Side-chain replacements in a minibinder against a bacterial ABM domain-containing protein

The target was an ABM domain-containing protein from bacteria.

Target sequence: MNELAAVIPFRAKAGSGEEVARLIASALPHVEDEAGTTTWLVLRSEADPDLIFLVDLFANPESRNAHMSGQAAKLILANVPPLLAESPSIHPATIVARKPASGRGDR

Starting binder sequence: MSEKDVKIFLEYMQKYEKEKDNITDEEGYKLLKKFKKKVKDKNLSEMIKELFEYIEEPGKARFALEVLRVAFWSKIIEYLKR

Folding the sequences together gives this model.
């Protein structure tokens, strides 16, 4: 498996962080249709409520490519930028280490 | 996506990578316009066409370039390893 990721920080205009997070999260139903998008997290910074992070994990490079041209990505590109203070950077990444949730304590 | 299209894409994305701290929305628009004229791949051409619809608004041209860069990033990396 060649799992990989993308990380996108979104800088909302002052006071718009909750709306930006909600708009990004509204793409969730489309992400659920993407079998190759294995984790998709919309996160709000605790220190700065106008800073949102999108952290995505994918089963393989083809899955990330499909996501970037898919309906979820199109909705985000169409609706989110008017609420942003600056243009986002998308950080394609490899996974160096991952600890999935586990019910076994001896690991 | 043909080998020719990969080489064209790589050329333009390398320029973007070198200049991204200084690239303006106008420069990003020009890069996309040049790229669109040279690309033969139907899916890539359609994606660039959709991106042009968004870059007429402030702050979108660089985000559109980021989306395009990442959408094809894995194909570029595989080509470079050949």
């Amino acid at each position: 498996m060649n799992e990989l990721a993308a990380v996108i920080p979104f800088r909302a205009k002052a006071g718009s962080g909750e709306e930006v997070a909600r708009l990004i999260a509204s793409a969730l139903p489309h992400v659920e249709d993407e079998a190759g998008t294995t984790t998709w997290l919309v996160l709000r910074s605790e220190a700065d409520p106008d800073l949102i992070f999108l952290v995505d994990l994918f089963a393989n490079p083809e899955s990330r490519n499909a996501h970037m041209s898919g309906q979820a990505a199109k909705l985000i590109l169409a609706n989110v930028p008017p609420l942003l203070a600056e243009s986002p950077s998308i950080h394609p990444a490899t996974i160096v280490a991952r600890k999935p949730a586990s019910g076994r304590g001896d690991r | 996506m043909s080998e020719k299209d990969v080489k064209i894409f790589l050329e333009y994305m390398q320029k973007y990578e070198k200049e991204k701290d200084n690239i303006t929305d106008e420069e990003g628009y020009k890069l996309l316009k040049k790229f669109k004229k040279k690309v033969k791949d139907k899916n890539l051409s359609e994606m660039i066409k959709e991106l042009f619809e968004y870059i007429e608004e402030p702050g979108k041209a660089r985000f559109a370039l980021e989306v395009l860069r990442v959408a094809f990033w894995s194909k570029i990396i595989e080509y470079l390893k050949r």

All structures and binding outcomes here are predictions from modeled interfaces, not measurements.

In the first trial, p.Phe63Asn was predicted to be a strongly affinity-reducing change. Phe63, in the binder's fourth helix, had lain against target Phe10, Leu77, Pro81, Pro88 and Ile90, with a backbone hydrogen bond to Ser87. The variant could not be placed reliably on the target, but a polar amide probably suited this nonpolar patch poorly. The starting design remained the reference, the best design so far, on which the next trial was built.

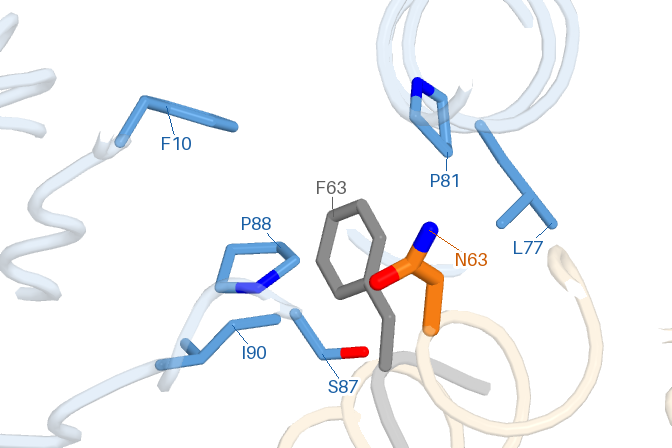
Binder p.Phe63Asn, with the old side chain in gray, the new one in orange, and target Phe10, Leu77, Pro81, Ser87, Pro88 and Ile90 in blue. In every panel, a dashed line is a polar contact in that particular model; the description keeps to bonds found in a majority of the models.

Introducing p.Phe72Tyr raised predicted binding to the target. This fourth-helix residue only grazed target Asn65, with or without the added hydroxyl, so the contacts did not explain the gain. The Tyr72 variant became the reference.

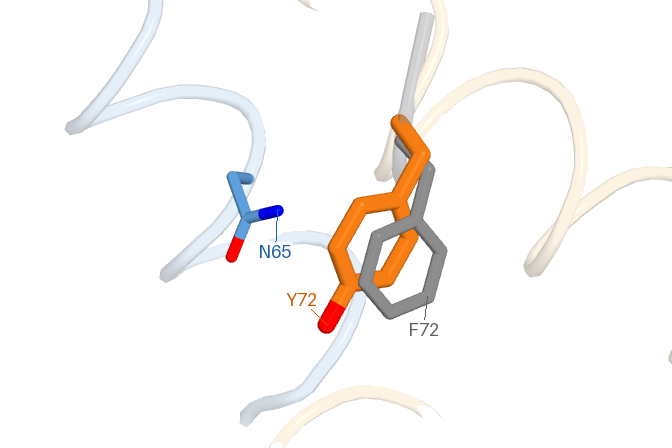
Binder p.Phe72Tyr with target Asn65.

The next trial concerned p.Glu66Gly, which badly hurt predicted binding. Glu66, in the binder's fourth helix, had rested on target Ser89 and Ile90 and formed a hydrogen bond to the Ile90 backbone. No dependable model of the variant complex emerged. Glycine has no side chain to make these contacts and may also have loosened the helix. Glu66 was kept.

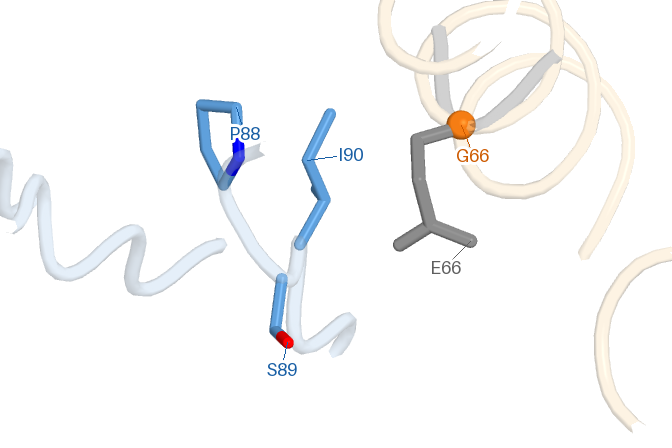
Binder p.Glu66Gly with target Pro88, Ser89 and Ile90.

In terms of predicted binding, p.Glu66Asp with p.Trp73Glu was a long step backward from the reference. Aspartate kept the charge of binder Glu66 but shortened its reach toward the target's Ile90 backbone, while glutamate put a charge where binder Trp73 had covered target Pro92. The variant's placement was uncertain, and either replacement could have been responsible. Neither was retained.

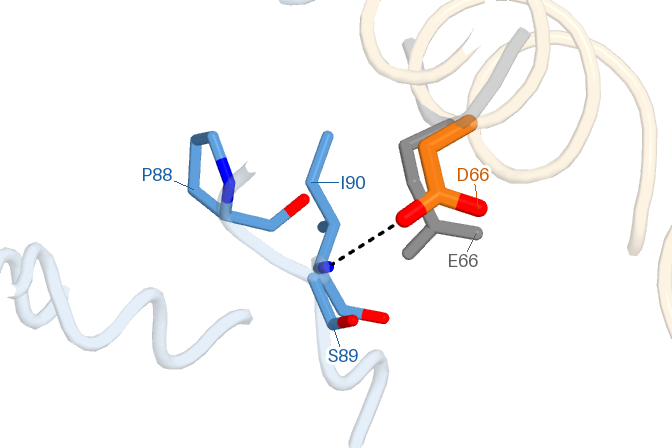
Binder p.Glu66Asp with target Pro88, Ser89 and Ile90.

The main point about p.Phe63Ile was that it greatly weakened the modeled interaction. In the reference, the binder's phenyl ring touched target Phe10, Ile76, Leu77, Pro81, Pro88 and Ile90. Isoleucine is also nonpolar, so hydrophobicity alone was apparently insufficient in this design. With no trustworthy structure for the variant, the cause remained open, and Phe63 stayed.

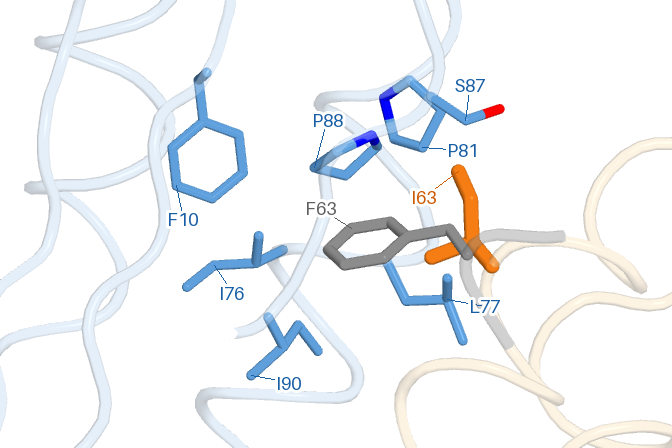
Binder p.Phe63Ile with target Phe10, Ile76, Leu77, Pro81, Pro88 and Ile90.

Within the binder's fourth helix, p.Ser74Val strongly disfavored predicted binding. Ser74 had sat against target Pro61 and, in the starting design, had also formed a hydrogen bond to target Arg64. The site may prefer a small polar group to a branched hydrocarbon, although the variant complex was too uncertain to confirm this. The reference was unchanged.

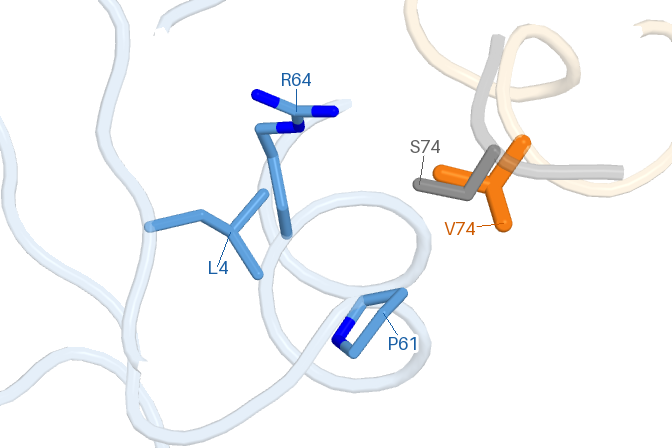
Binder p.Ser74Val with target Leu4, Pro61 and Arg64.

For the binder in complex with the target, p.Lys60His was computed to be a strongly affinity-enhancing change. Lys60, in a binder loop, had touched target Ala78 and Pro81 and donated a hydrogen bond to the Ala78 backbone. Histidine gave up that bond and settled against target Leu77, Pro81 and Pro82, while binder Ile55 gained contact with Leu77. A compact, largely neutral ring plausibly matched this nonpolar surface better than a flexible, charged chain. His60 joined Tyr72 in the reference.

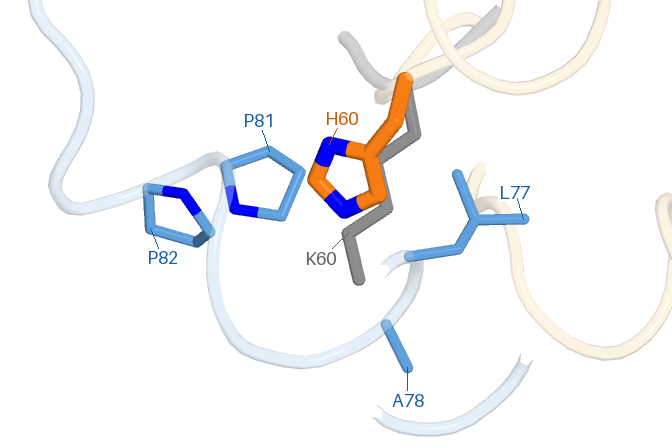
Binder p.Lys60His with target Leu77, Ala78, Pro81 and Pro82.

Introducing p.Phe52Met and p.Pro58Lys together, both in the binder's third helix, raised predicted binding. Position 52 had no persistent target contact before or after, and Lys58 merely brushed target Ala78 where proline had made no lasting contact. Elsewhere, binder Tyr54 gained a hydrogen bond to the backbone of target Leu77, as did binder Arg62 to the backbones of target Ser87 and Pro88. Packing was lost between binder Met47 and target Met68, and between binder Glu50 and Tyr54 and target Lys74. The benefit may have come from a shift in how the binder sat, though neither replacement could be credited alone. Both were carried forward.

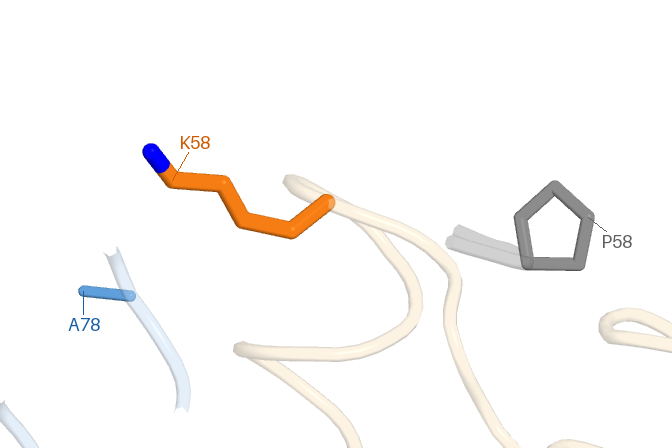
Binder p.Pro58Lys with target Ala78, the previous binder superimposed on the new pose.

The next trial paired p.Glu50Arg with p.Ala71Met, and it hurt predicted binding. Binder Glu50 had formed a salt bridge with target Lys74, whereas arginine brought a like charge close to that lysine. Binder Met71 kept alanine's backbone hydrogen bond to target Asn65 and its contact with Met68, and added packing against Asn65 and Ser69. Charge repulsion was a plausible cause of the loss, but it was not tested separately. The pair was set aside.

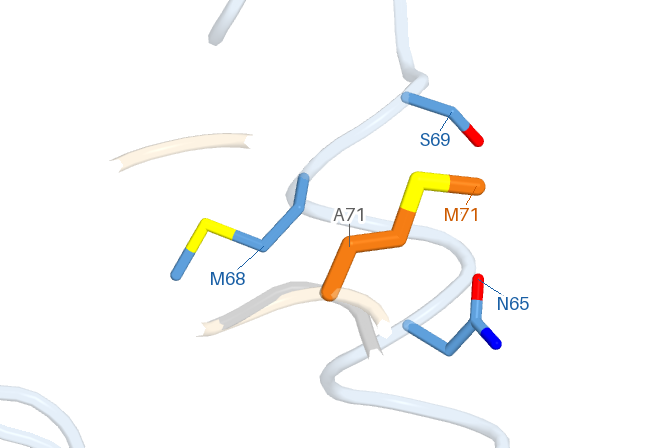
Binder p.Ala71Met with target Asn65, Met68 and Ser69.

In terms of computed binding, p.Val70Trp fell far behind the reference. Val70, in the binder's fourth helix, had nestled among target Arg64, Met68, Ile90 and Pro92. An indole was probably too large for that space, although no reliable bound arrangement was obtained. Valine was kept.

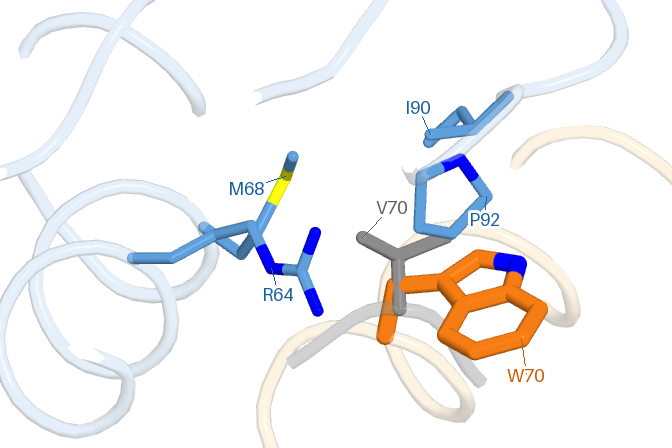
Binder p.Val70Trp with target Arg64, Met68, Ile90 and Pro92.

The finding for p.Glu66Phe was that it severely weakened the predicted interaction. A phenyl ring has neither the charge of binder Glu66 nor its ability to form a hydrogen bond with the target's Ile90 backbone, and either loss may have mattered. The new contacts could not be established, and the reference stood.

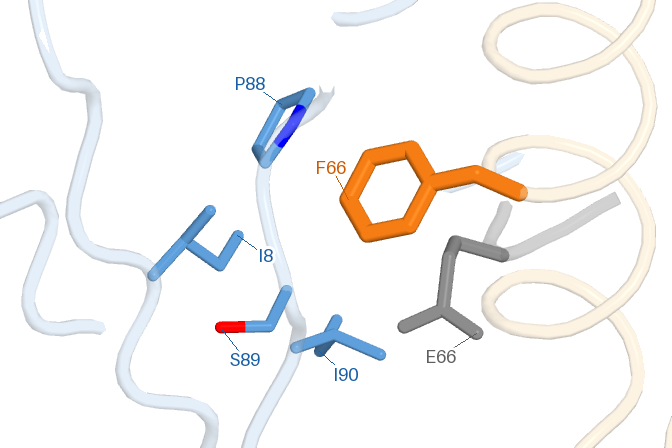
Binder p.Glu66Phe with target Ile8, Pro88, Ser89 and Ile90.

At the same binder position, p.Glu66His strongly disfavored modeled binding and was not kept. Histidine preserved both the packing against target Ser89 and Ile90 and the hydrogen bond to the Ile90 backbone. However, binder Arg69 lost its own bond to that backbone and binder Phe63 lost contact with target Ile76, while binder Met47 regained target Met68. This suggested that glutamate did more than touch the target, perhaps using its negative charge to position neighboring binder arginines.

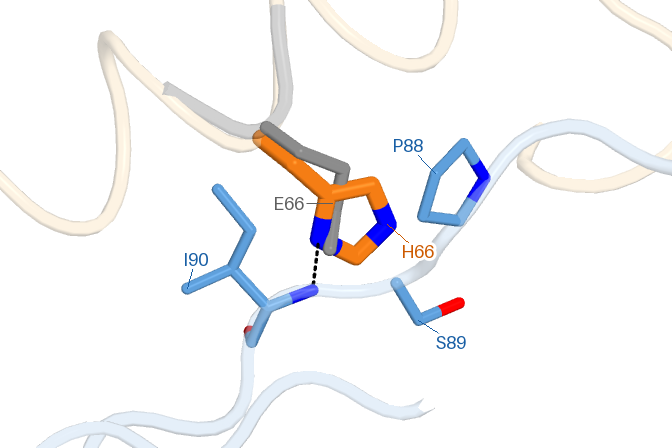
Binder p.Glu66His with target Pro88, Ser89 and Ile90.

In the modeled complex, p.Ala64Leu was an affinity-reducing change. Binder Ala64 had scarcely reached target Leu77, and leucine packed against it. Yet binder Arg62 lost its hydrogen bond to the target's Ser87 backbone, and binder Phe63 parted from target Ile76. The extra bulk may have nudged the fourth helix out of position. Alanine stayed.

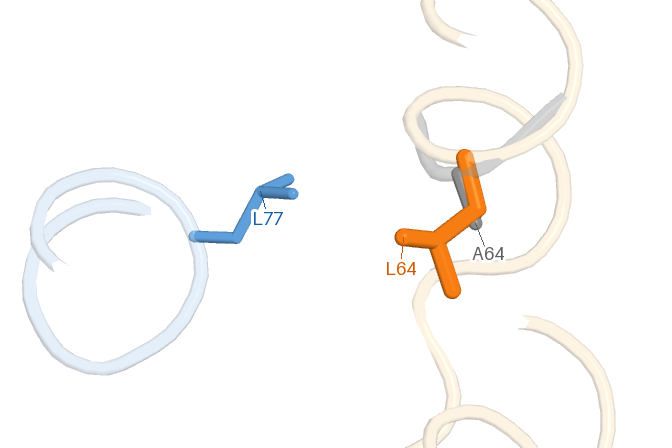
Binder p.Ala64Leu with target Leu77.

Introducing p.Glu66Lys sharply lowered predicted binding. Lysine still touched target Ile90, but its hydrogen bonds went to Ser87 and the Pro88 backbone instead of the Ile90 backbone. Binder Arg62 lost its hold on those same residues, Ser87 and Pro88. The reversed charge appeared to compete with the arginine, and the replacement was dropped.

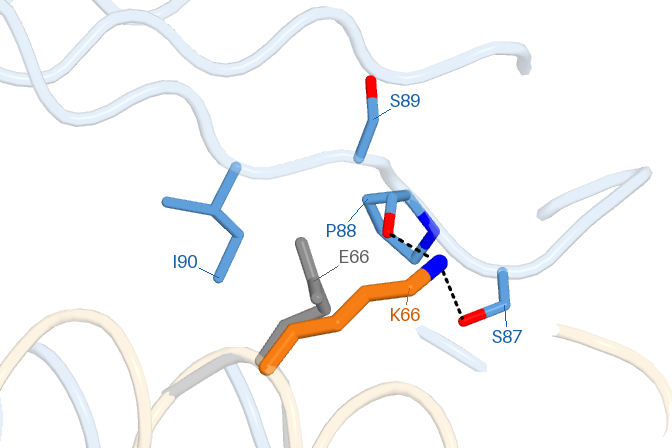
Binder p.Glu66Lys with target Ser87, Pro88, Ser89 and Ile90.

The next trial combined p.Glu50Met with p.Glu66Leu, and it greatly hurt predicted binding. Binder Met50 touched target Lys74 without the salt bridge, and binder Leu66 kept only the packing against target Ile90. Binder Arg62 also lost its hydrogen bonds to target Ser87, Pro88 and Ser89. New packing of binder Met47 on target Met68 and binder Tyr72 on target Asn65 apparently could not offset these polar losses. The share of each replacement was unresolved, and neither was kept.

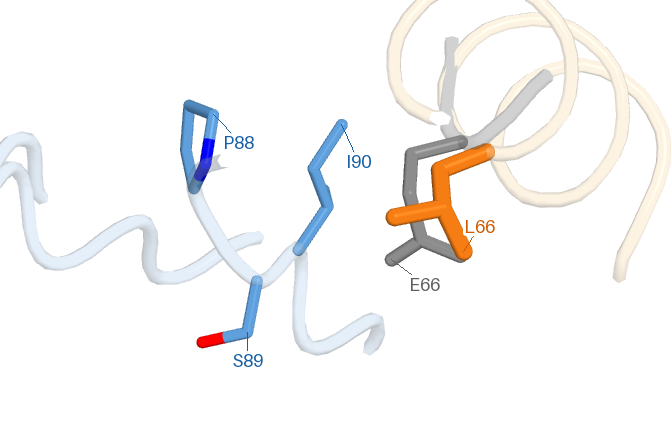
Binder p.Glu66Leu with target Pro88, Ser89 and Ile90.

In terms of predicted binding, p.Phe63Val was neither a clear gain nor a clear loss. Valine retained target Leu77 and Pro88 but no longer reached Phe10, Ile76, Pro81 or Ile90, while binder Met47 picked up target Met68. The aromatic ring thus seemed dispensable in this reference. The contacts did not explain why valine was tolerated when isoleucine had not been, though isoleucine had been tried before the replacements at binder positions 52, 58 and 60. The reference kept Phe63.

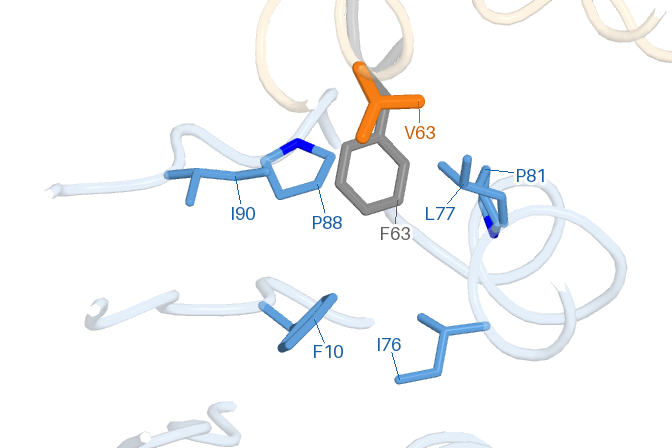
Binder p.Phe63Val with target Phe10, Ile76, Leu77, Pro81, Pro88 and Ile90.

The main point about p.Arg69Leu with p.Ala71Tyr was that the pair greatly weakened the computed interaction. Binder Leu69 lost arginine's hydrogen bond to the target's Ile90 backbone and found no stable contact in its place. Binder Tyr71 kept the backbone bond to target Asn65 and spread over Asn65, Met68 and Ser69, while binder Arg62 lost its bonds to the backbones of target Ser87 and Pro88. Lost hydrogen bonds probably outweighed added packing, although the replacements were not tested apart. Both were discarded.

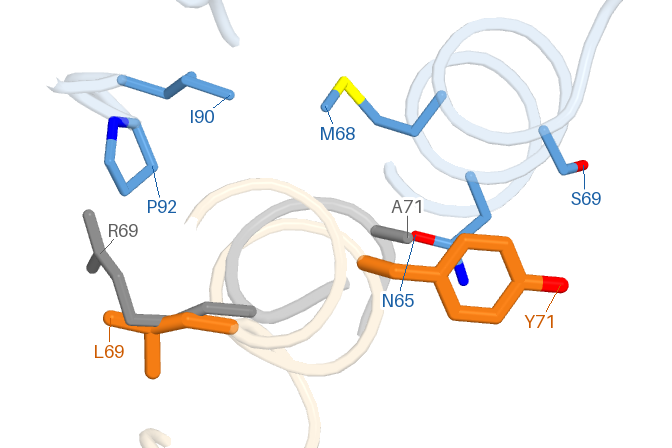
Binder p.Ala71Tyr and p.Arg69Leu with target Asn65, Met68, Ser69, Ile90 and Pro92.

Together, p.Glu50Trp and p.Tyr72Ala disfavored predicted binding. Binder Trp50 exchanged the salt bridge for packing against target Ser69, Lys74 and Leu77, and binder Met47 moved from target Ser69 to Met68. Binder Ala72, like tyrosine, only skimmed target Asn65. The loss could have reflected the missing charge pair, the removal of the previously favorable tyrosine, or both. The reference was retained.

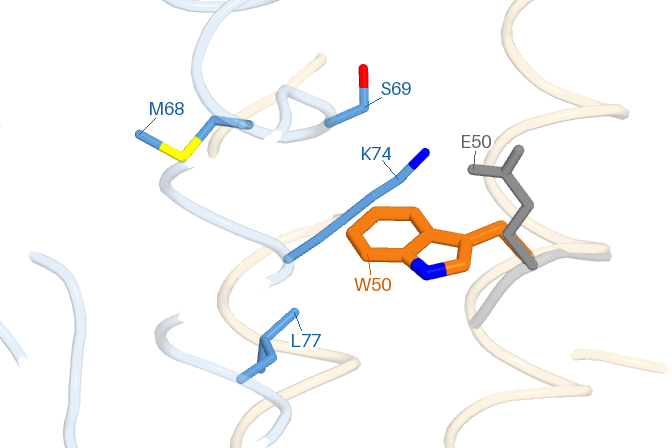
Binder p.Glu50Trp with target Met68, Ser69, Lys74 and Leu77.

For the binder in complex with the target, p.Trp73Leu was predicted to be a strongly affinity-reducing change. Both side chains leaned on target Pro92, so the contacts alone did not account for the difference. Aromatic faces often stack favorably on proline rings, and leucine may have been a poor substitute for the broad indole. Trp73 was kept.

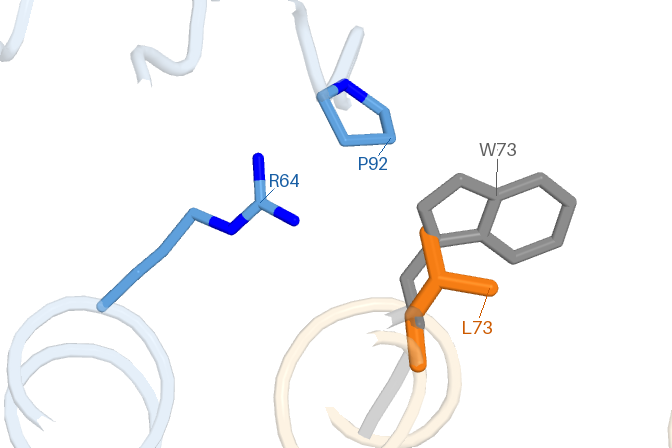
Binder p.Trp73Leu with target Arg64 and Pro92.

The best design overall carried p.Phe52Met, p.Pro58Lys, p.Lys60His and p.Phe72Tyr. It ranked far above the starting design in predicted binding, and its interface was modeled with confidence.

Final binder sequence: MSEKDVKIFLEYMQKYEKEKDNITDEEGYKLLKKFKKKVKDKNLSEMIKELMEYIEEKGHARFALEVLRVAYWSKIIEYLKR

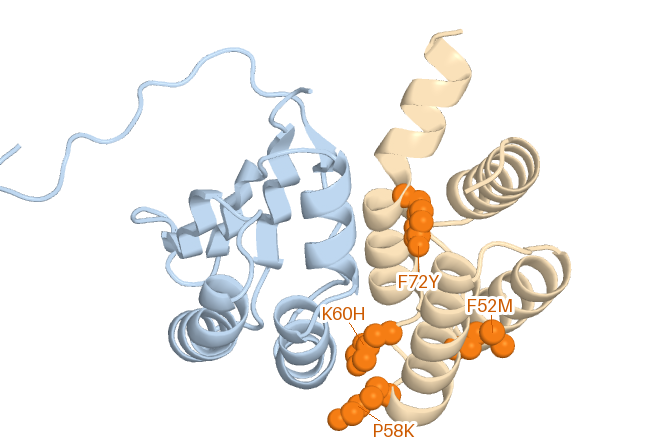
The whole final complex, with the target in pale blue, the binder in pale orange, and side chains that differ from the start as orange spheres.

Overall, the predictions favored a binder whose fourth helix formed hydrogen bonds along the target loop from Ser87 to Ile90, using Arg62, Glu66 and Arg69. Every variant lacking Glu66 fared far worse. Around this polar group, they favored a compact valine at binder position 70, tryptophan at 73 against target Pro92, and a small serine at 74 beside target Pro61 and Arg64. Binder position 63 suited phenylalanine against the patch around target Leu77 and Pro88, with valine about equal in the final background, whereas asparagine and isoleucine had done poorly in earlier ones.

The predictions also favored histidine at binder position 60 near target Pro81 and, for less evident reasons, binder Tyr72 and the pairing of Met52 with Lys58. Keeping binder Glu50 opposite target Lys74 appeared useful, although it was only ever replaced alongside another residue. The models argued against added bulk at binder positions 64, 70 and 74, and against extra packing obtained at the expense of hydrogen bonds to the target loop.